Side-chain swaps in an antibody Fv against a TY-Chap domain protein

The target was a TY-Chap N-terminal domain-containing protein from Micrococcales.

Target sequence: MTDPWGATRVELERRLRSLLTGQALVLSEPDSEASASPRGFFARRGRRPVPVRYVQFLRLEDALVVECVSDAYWPSMATEQKAELVAAGWHEPNTLREYPTENLVRSFDLEAAPDAAVAAVRALITLGCDPGSRWTWAEIVD

Starting Fv, with VH and VL each numbered sequentially: VH: QVQLVQSGAELKKPGASVKLSCKASGYTFTIFQASWVKQATGQGLEWIGEIDLLIGEIYYNEKFKGRATLTADKSTSTAYMELRSLRSEDSAVYFCARQTRSDAMDIWGTGTTVTVSS VL: DIQMTQSPSSLSASVGDRVTITCKASDHIYNFLAWYQQKPGQAPRLLISGAKILHTGVPSRFSGSGTGKDYTLTISSLQPEDFATYYCQQDFDDTLTFGGGTKVEIK

Structure prediction before any mutation:
Amino acid sequence: MTDPWGATRVELERRLRSLLTGQALVLSEPDSEASASPRGFFARRGRRPVPVRYVQFLRLEDALVVECVSDAYWPSMATEQKAELVAAGWHEPNTLREYPTENLVRSFDLEAAPDAAVAAVRALITLGCDPGSRWTWAEIVD
Amino acid sequence: QVQLVQSGAELKKPGASVKLSCKASGYTFTIFQASWVKQATGQGLEWIGEIDLLIGEIYYNEKFKGRATLTADKSTSTAYMELRSLRSEDSAVYFCARQTRSDAMDIWGTGTTVTVSS
Amino acid sequence: DIQMTQSPSSLSASVGDRVTITCKASDHIYNFLAWYQQKPGQAPRLLISGAKILHTGVPSRFSGSGTGKDYTLTISSLQPEDFATYYCQQDFDDTLTFGGGTKVEIK
């Protein structure tokens, strides 16, 4: 059986390894309305976002922080999906003291880019995402 | 401890400028937005603008664009707001706040009172 | 700009009452809404963000609901320390706007 998320996971790992302190990566579904940008690190680009599913990564000095969109910004999320993410180790909104966010969040050691990529892909699977979607990859470099 | 420490009260004459500071501590300054909010005595809250330190962009309320300038010094973790051509209606308390990447103002400074009188 | 219309502008209630404050946006804001509490002489304090996400350290008697243009803050059992002014705020649009505030008076 082929791994339909294998290419995405490998590409995530490659990009995460190249992040420097202060840099970020966003992986999001395509915008279902042509006029809007995905919500996340690009939220304030003067665009009306649509409810989309995404994961985003921020390289800190000593950690790699991963966010998964929550039911605040993707209201179609089922209660069971959120519970599965929490059971998989994602912190509920605003419960990771050093990194408050309205999204679900995990923190990884810098050496653990492969684990962060796996966690992100598993989150997208839990959210019911299609690996064949035209995923948008956005990097924020300083 | 996460906190925002704002500069002290200012007394100014009409036509002058004021530059307020907001020093962040206890968190990584550059991954969050720094926002500025005005509150005149007995009035509501009015957003002035924000600086997004992660992506290097600055957003202004159109009402203040042209008179307000937002800057930051990453090396001292300090955000600044300069307001020029002061008028009596600029007398207010000015708050800075950390706006998280998920758009909440979760940490606020205690405010700086600016009084503009002739 | 998206206008936020908050109601009521003030209310009086007894300790233990259920209090409901509403906020209506002039356009859809897709849950990009926060609720703040402000006591006299203090900075605002975040209560709820993302329309319904309770901020860390906020008592569970506070809750948020709503979608689209219509949002509600509920205090299930009012306490003496809840005397304050409450503001909603949207951050969906390019210009962030606050509601006009609701002053909650005890008794």

Structures and outcomes alike were computed rather than measured, with each ranking reflecting how a prediction model judged the variant's interface.

Round 1. Swapping VL isoleucine 53 to valine, in CDR-L2, ranked higher than the starting design. Isoleucine had rested against target Ala72 and Pro93; valine, one carbon smaller, kept Pro93 and met target Glu102 instead of Ala72. Elsewhere, VL Phe92 picked up target Arg47, while VH Leu54 left target Phe41 and Ile140, so the benefit may have come from a wider resettling. The swap was carried forward.

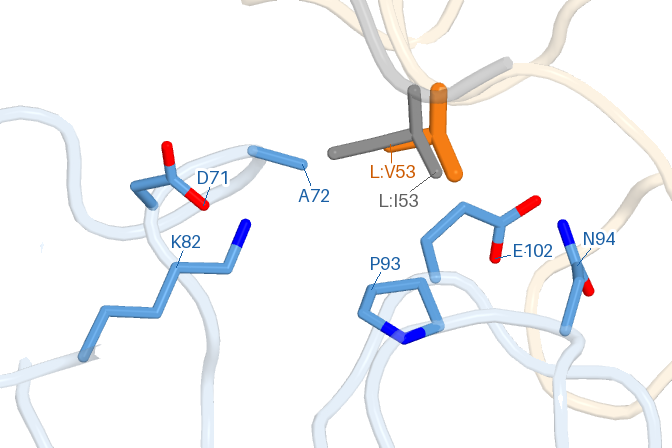
VL isoleucine 53 to valine near target Ala72, Pro93 and Glu102, with the old side chain gray, the new one orange and target residues blue. Here and below, any dashes link polar atoms that lie close in one sampled model; the description keeps to bonds found in a majority of the models.

Round 2. VL serine 49 to arginine, a framework swap, ranked far lower than the running best. The small serine had sat against target Glu102 and hydrogen-bonded to it. Arginine could in principle pair with that acid, but the variant could not be placed reliably on the target, suggesting too little room for a long side chain.

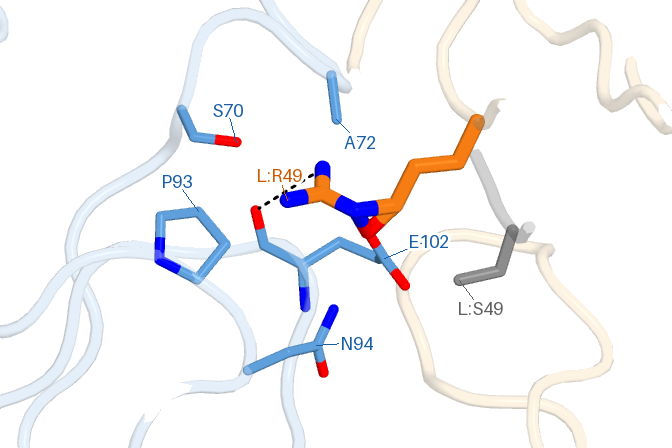
VL serine 49 to arginine, with target Pro93, Asn94 and Glu102.

Round 3. Together, VH arginine 98 to phenylalanine, VH aspartate 103 to tyrosine and VL lysine 52 to asparagine ranked far lower. VH Arg98 had only grazed target Pro100, but VH Asp103 had formed a salt bridge with target Arg39, as had VL Lys52 with target Asp71. No dependable binding mode emerged. Losing those charge pairs was a plausible cause, though no swap could be singled out.

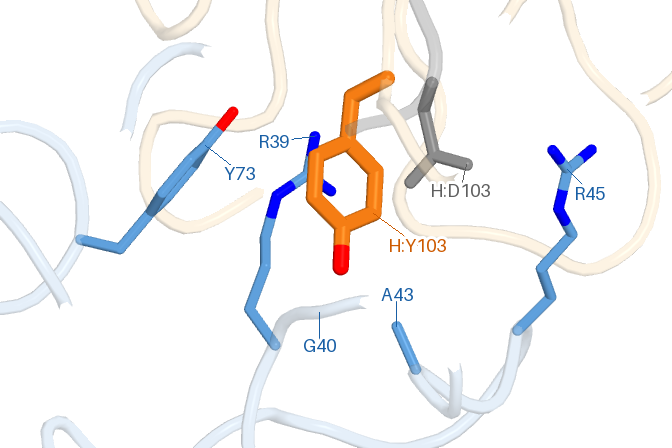
VH aspartate 103 to tyrosine, laid onto the earlier design's pose, near target Arg39, Arg45 and Tyr73.

Round 4. A variant combining VH arginine 101 to threonine, VH serine 102 to glutamate and VL leucine 96 to arginine ranked much lower. In CDR-H3, Arg101 had lain against target Phe41 and hydrogen-bonded to its backbone, while Ser102 had bonded to target Glu102. VL Leu96 had no consistent partner. The new arrangement was uncertain, but putting one glutamate near another may have added repulsion.

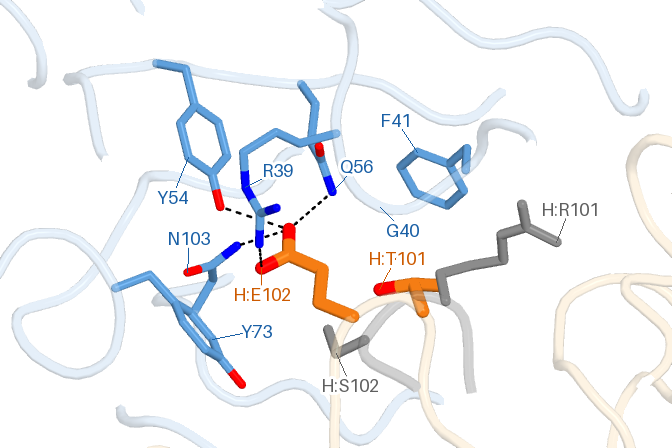
VH serine 102 to glutamate and arginine 101 to threonine, with target Arg39, Phe41 and Tyr73.

Round 5. With VL phenylalanine 32 to valine, in CDR-L1, the design ranked lower. Both side chains touched target Tyr73, though valine offers less surface to an aromatic ring. VL Asn31 lost its hydrogen bond to the backbone of target Ala72, and VL Val53 and Phe92 parted from target Glu102 and Arg47, respectively. New VH contacts, including a salt bridge from Glu57 to target Arg44, apparently did not compensate.

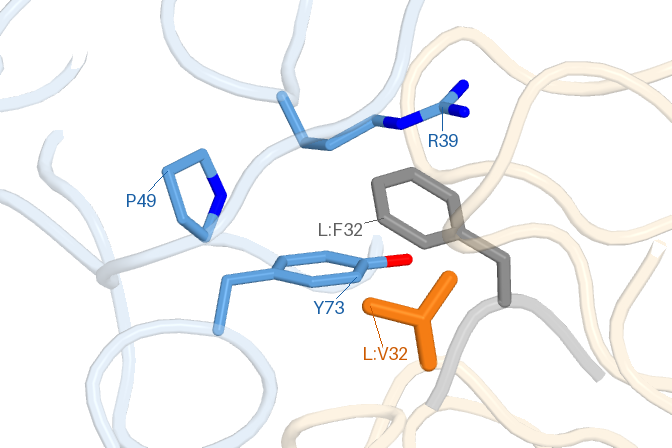
VL phenylalanine 32 to valine, beside target Arg39, Pro49 and Tyr73.

Round 6. VH serine 102 to alanine ranked far lower. This swap removed only the hydroxyl that had hydrogen-bonded to target Glu102, yet the predicted complex became unreliable. So small a change, made alone, pointed to that bond as an important anchor.

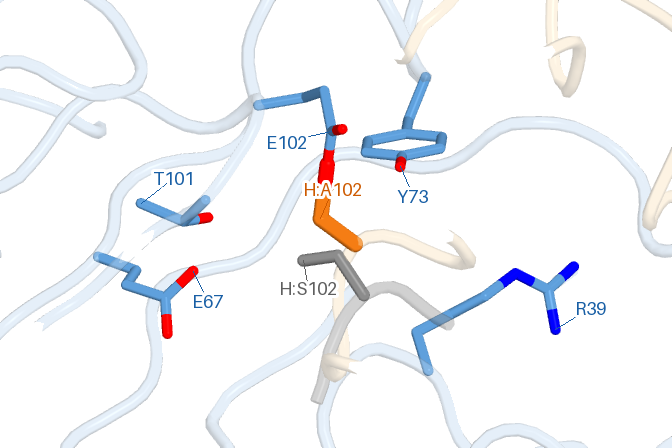
VH serine 102 to alanine, near target Tyr73, Thr101 and Glu102.

Round 7. The combination of VH arginine 101 to glutamate, VL tyrosine 30 to threonine and VL leucine 54 to phenylalanine ranked far lower. VL Tyr30 had only brushed target Tyr73, and VL Leu54 had used its backbone to bond to target Asn94. Reversing the charge at VH 101 may have disrupted the hold on target Phe41, but the variant gave no trustworthy structure, and the swaps' effects could not be separated.

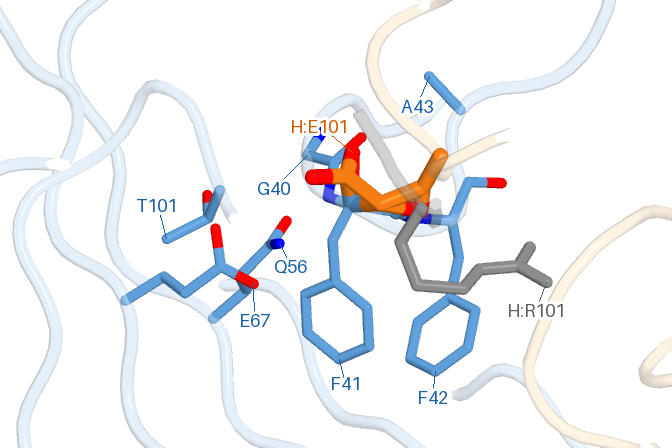
VH arginine 101 to glutamate, with target Phe41, Phe42 and Glu67.

Round 8. VH isoleucine 55 to threonine, VL tyrosine 30 to leucine and VL aspartate 94 to glycine left the ranking about the same. VH 55 lost its contact with target Ile140, VL 30 stayed at the fringe, and VL 94 traded contact with target Gly46 for a backbone hydrogen bond to target Arg45. VL Asp27 also gained a salt bridge with target Arg48. Gains and losses may have cancelled, and the swaps were not kept.

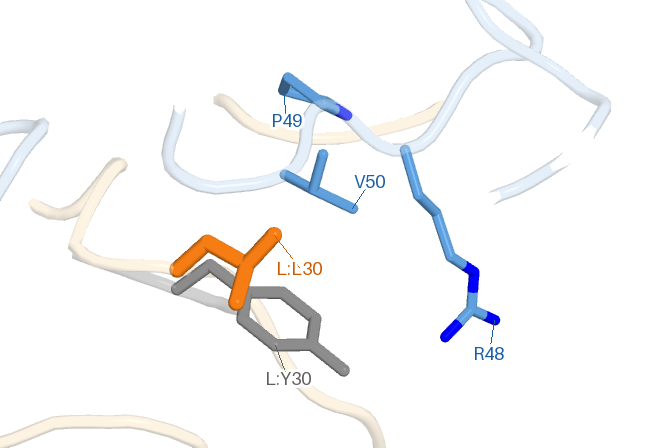
VL tyrosine 30 to leucine, beside target Arg48, Pro49 and Val50.

Round 9. Swapping VL phenylalanine 32 to aspartate ranked lower. The acid formed a salt bridge with target Arg39 but gave up the contact with target Tyr73, and VL Phe92 lost target Arg47. Covering the tyrosine seemed to matter more here than adding a charge pair.

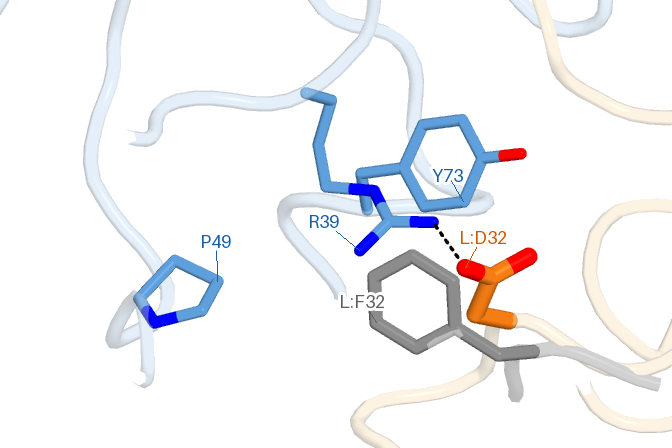
VL phenylalanine 32 to aspartate, with target Arg39, Pro49 and Tyr73.

Round 10. With VH arginine 101 to lysine, VL leucine 54 to tyrosine and VL histidine 55 to phenylalanine, the design ranked much lower. VH Arg101 had held target Phe41, VL Leu54 had bonded to target Asn94, and VL His55 had lightly touched target Asn94 and Pro100. The variant's placement was unclear. Lysine kept the charge but lacked arginine's flat, hydrogen-bonding head; that loss, or the larger rings in CDR-L2, could have been responsible.

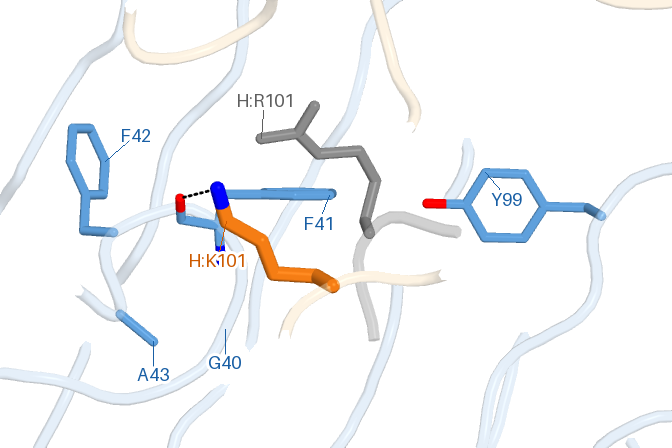
VH arginine 101 to lysine, near target Phe41, Phe42 and Tyr99.

Round 11. VH serine 102 to aspartate ranked far lower. A hydroxyl able to donate a hydrogen bond to target Glu102 became a carboxylate likely to repel it, and no convincing complex was predicted. Alongside the alanine result, this suggested that the position needed a small hydrogen-bond donor.

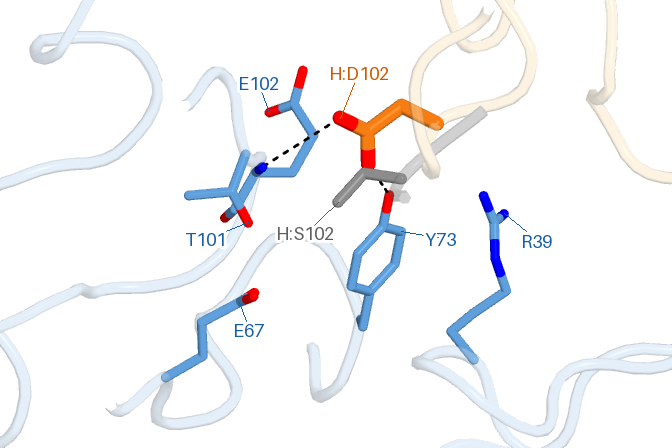
VH serine 102 to aspartate, with target Arg39, Glu67 and Glu102.

Round 12. VL phenylalanine 32 to arginine ranked far higher and became the running best. Arginine preserved the contact with target Tyr73 and also lay against target Arg48, despite their like charges. Meanwhile, VH Arg101 gained hydrogen bonds involving backbone atoms with target Phe42 and Arg48. A long side chain with a flat tip probably covered the tyrosine as valine and aspartate could not, and the added contacts may have outweighed any repulsion.

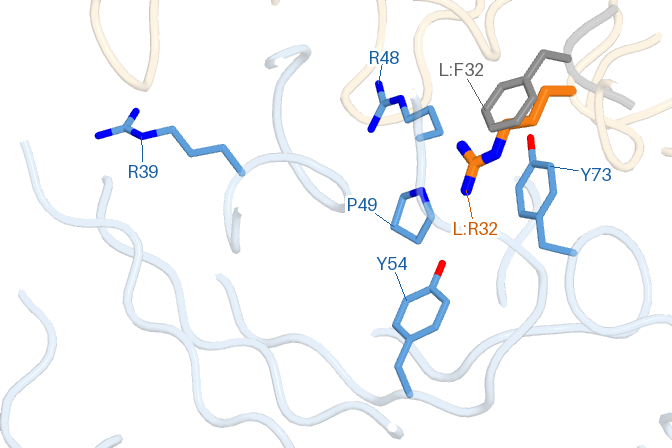
VL phenylalanine 32 to arginine, among target Arg39, Arg48 and Tyr73.

Round 13. VH tyrosine 59 to phenylalanine, in CDR-H2, ranked about level with the running best and was not kept. The ring still lay against target Arg44, but the hydrogen bond to that residue's backbone disappeared. Unlike the hydroxyl of VH Ser102, this one appeared dispensable.

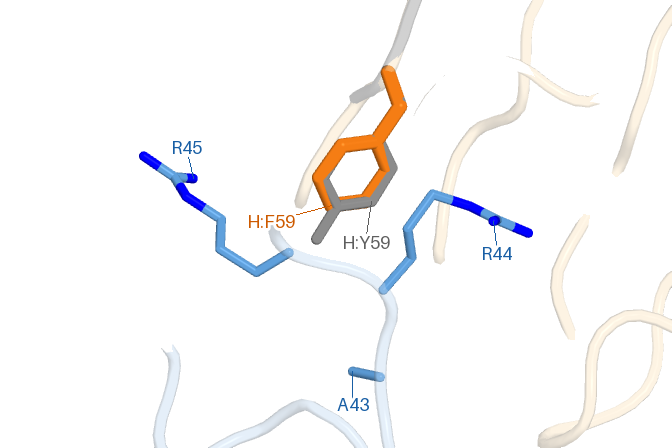
VH tyrosine 59 to phenylalanine, beside target Ala43, Arg44 and Arg45.

Round 14. Combining VH isoleucine 55 to tyrosine, VH threonine 100 to aspartate and VL tyrosine 30 to threonine ranked far lower. The old residues had all met nonpolar target partners: Ala43 for VH Ile55, Pro100 for VH Thr100, and Val50 and Pro51 for VL Tyr30. No reliable structure resulted. Extra bulk, a charge beside proline or the loss of a ring could each have contributed.

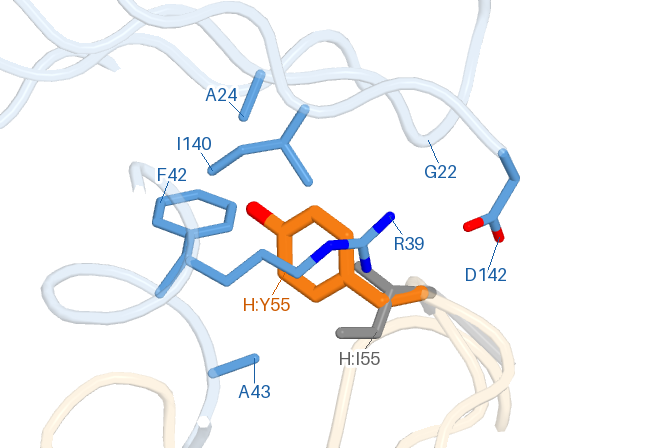
VH isoleucine 55 to tyrosine, laid onto the earlier design's pose, near target Phe42, Ala43 and Ile140.

Round 15. Together, VH isoleucine 55 to threonine, VH glutamate 57 to lysine and VL aspartate 91 to leucine ranked higher and were kept. The Fv shifted on the target, taking VH 55 from target Ala43 to Gly22. VH 57 gave up salt bridges with target Arg39 and Arg45 and lay against target Asp142, a reasonable neighbour for lysine. VL 91 still only grazed target Arg44. In the new pose, VH Leu54 reached target Leu60 and VH Arg101 reached target Leu58, both leaving target Phe42. The repositioning may have explained the gain, but no single swap could be credited.

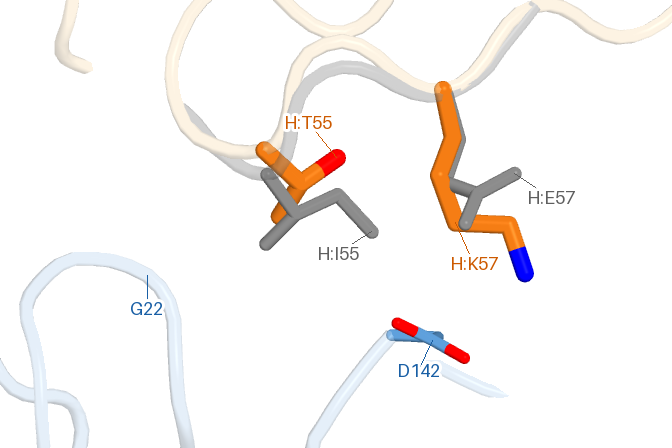
VH isoleucine 55 to threonine and glutamate 57 to lysine, with the old binder laid onto the new pose, near target Gly22 and Asp142.

The best design overall came from round 15 and ranked far higher than the start, with a confidently predicted interface. It carried VH Thr55 and Lys57, and VL Arg32, Val53 and Leu91.

Final design: VH: QVQLVQSGAELKKPGASVKLSCKASGYTFTIFQASWVKQATGQGLEWIGEIDLLTGKIYYNEKFKGRATLTADKSTSTAYMELRSLRSEDSAVYFCARQTRSDAMDIWGTGTTVTVSS VL: DIQMTQSPSSLSASVGDRVTITCKASDHIYNRLAWYQQKPGQAPRLLISGAKVLHTGVPSRFSGSGTGKDYTLTISSLQPEDFATYYCQQLFDDTLTFGGGTKVEIK

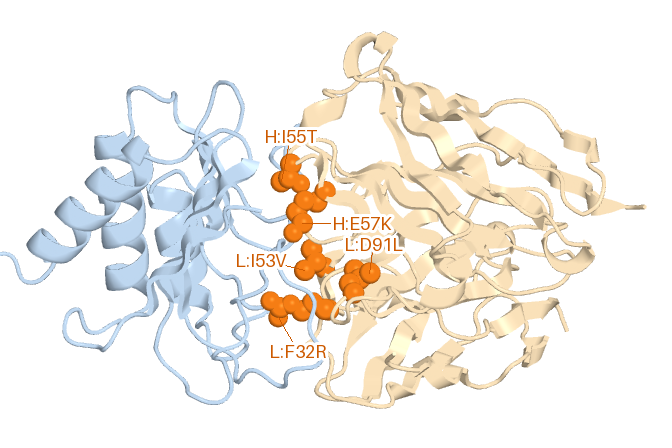
The whole final complex, with the target pale blue, the binder pale orange and side chains that differ from the start as orange spheres.

Against this target, the predictions favored small hydroxyl side chains around target Glu102. VH Ser102 and VL Ser49 both hydrogen-bonded to it, with a compact valine alongside at VL 53, and every variant that replaced either serine ranked far lower. At VL 32, they favored a large side chain able to cover target Tyr73, with arginine ahead of phenylalanine.

The final model also paired VH Leu54 with target Leu58 and Leu60, VH Thr100 with target Pro100, and VH Arg101 with target Leu58 and Tyr99. Salt bridges joined VH Glu50 and Asp103 to target Arg44, and VL Lys52 to target Asp71. None of these binder positions was tested alone, so the case for keeping them was less direct. Likewise, VH Thr55, VH Lys57 and VL Leu91 were favored only as a set.

The predictions argued against arginine's bulk at VL 49, alanine or an acid at VH 102, short side chains at VL 32 and, more tentatively, replacing VH Arg101. Matching charges alone was a poor guide: preserving close packing and the hydrogen bonds to target Glu102 appeared to count for more.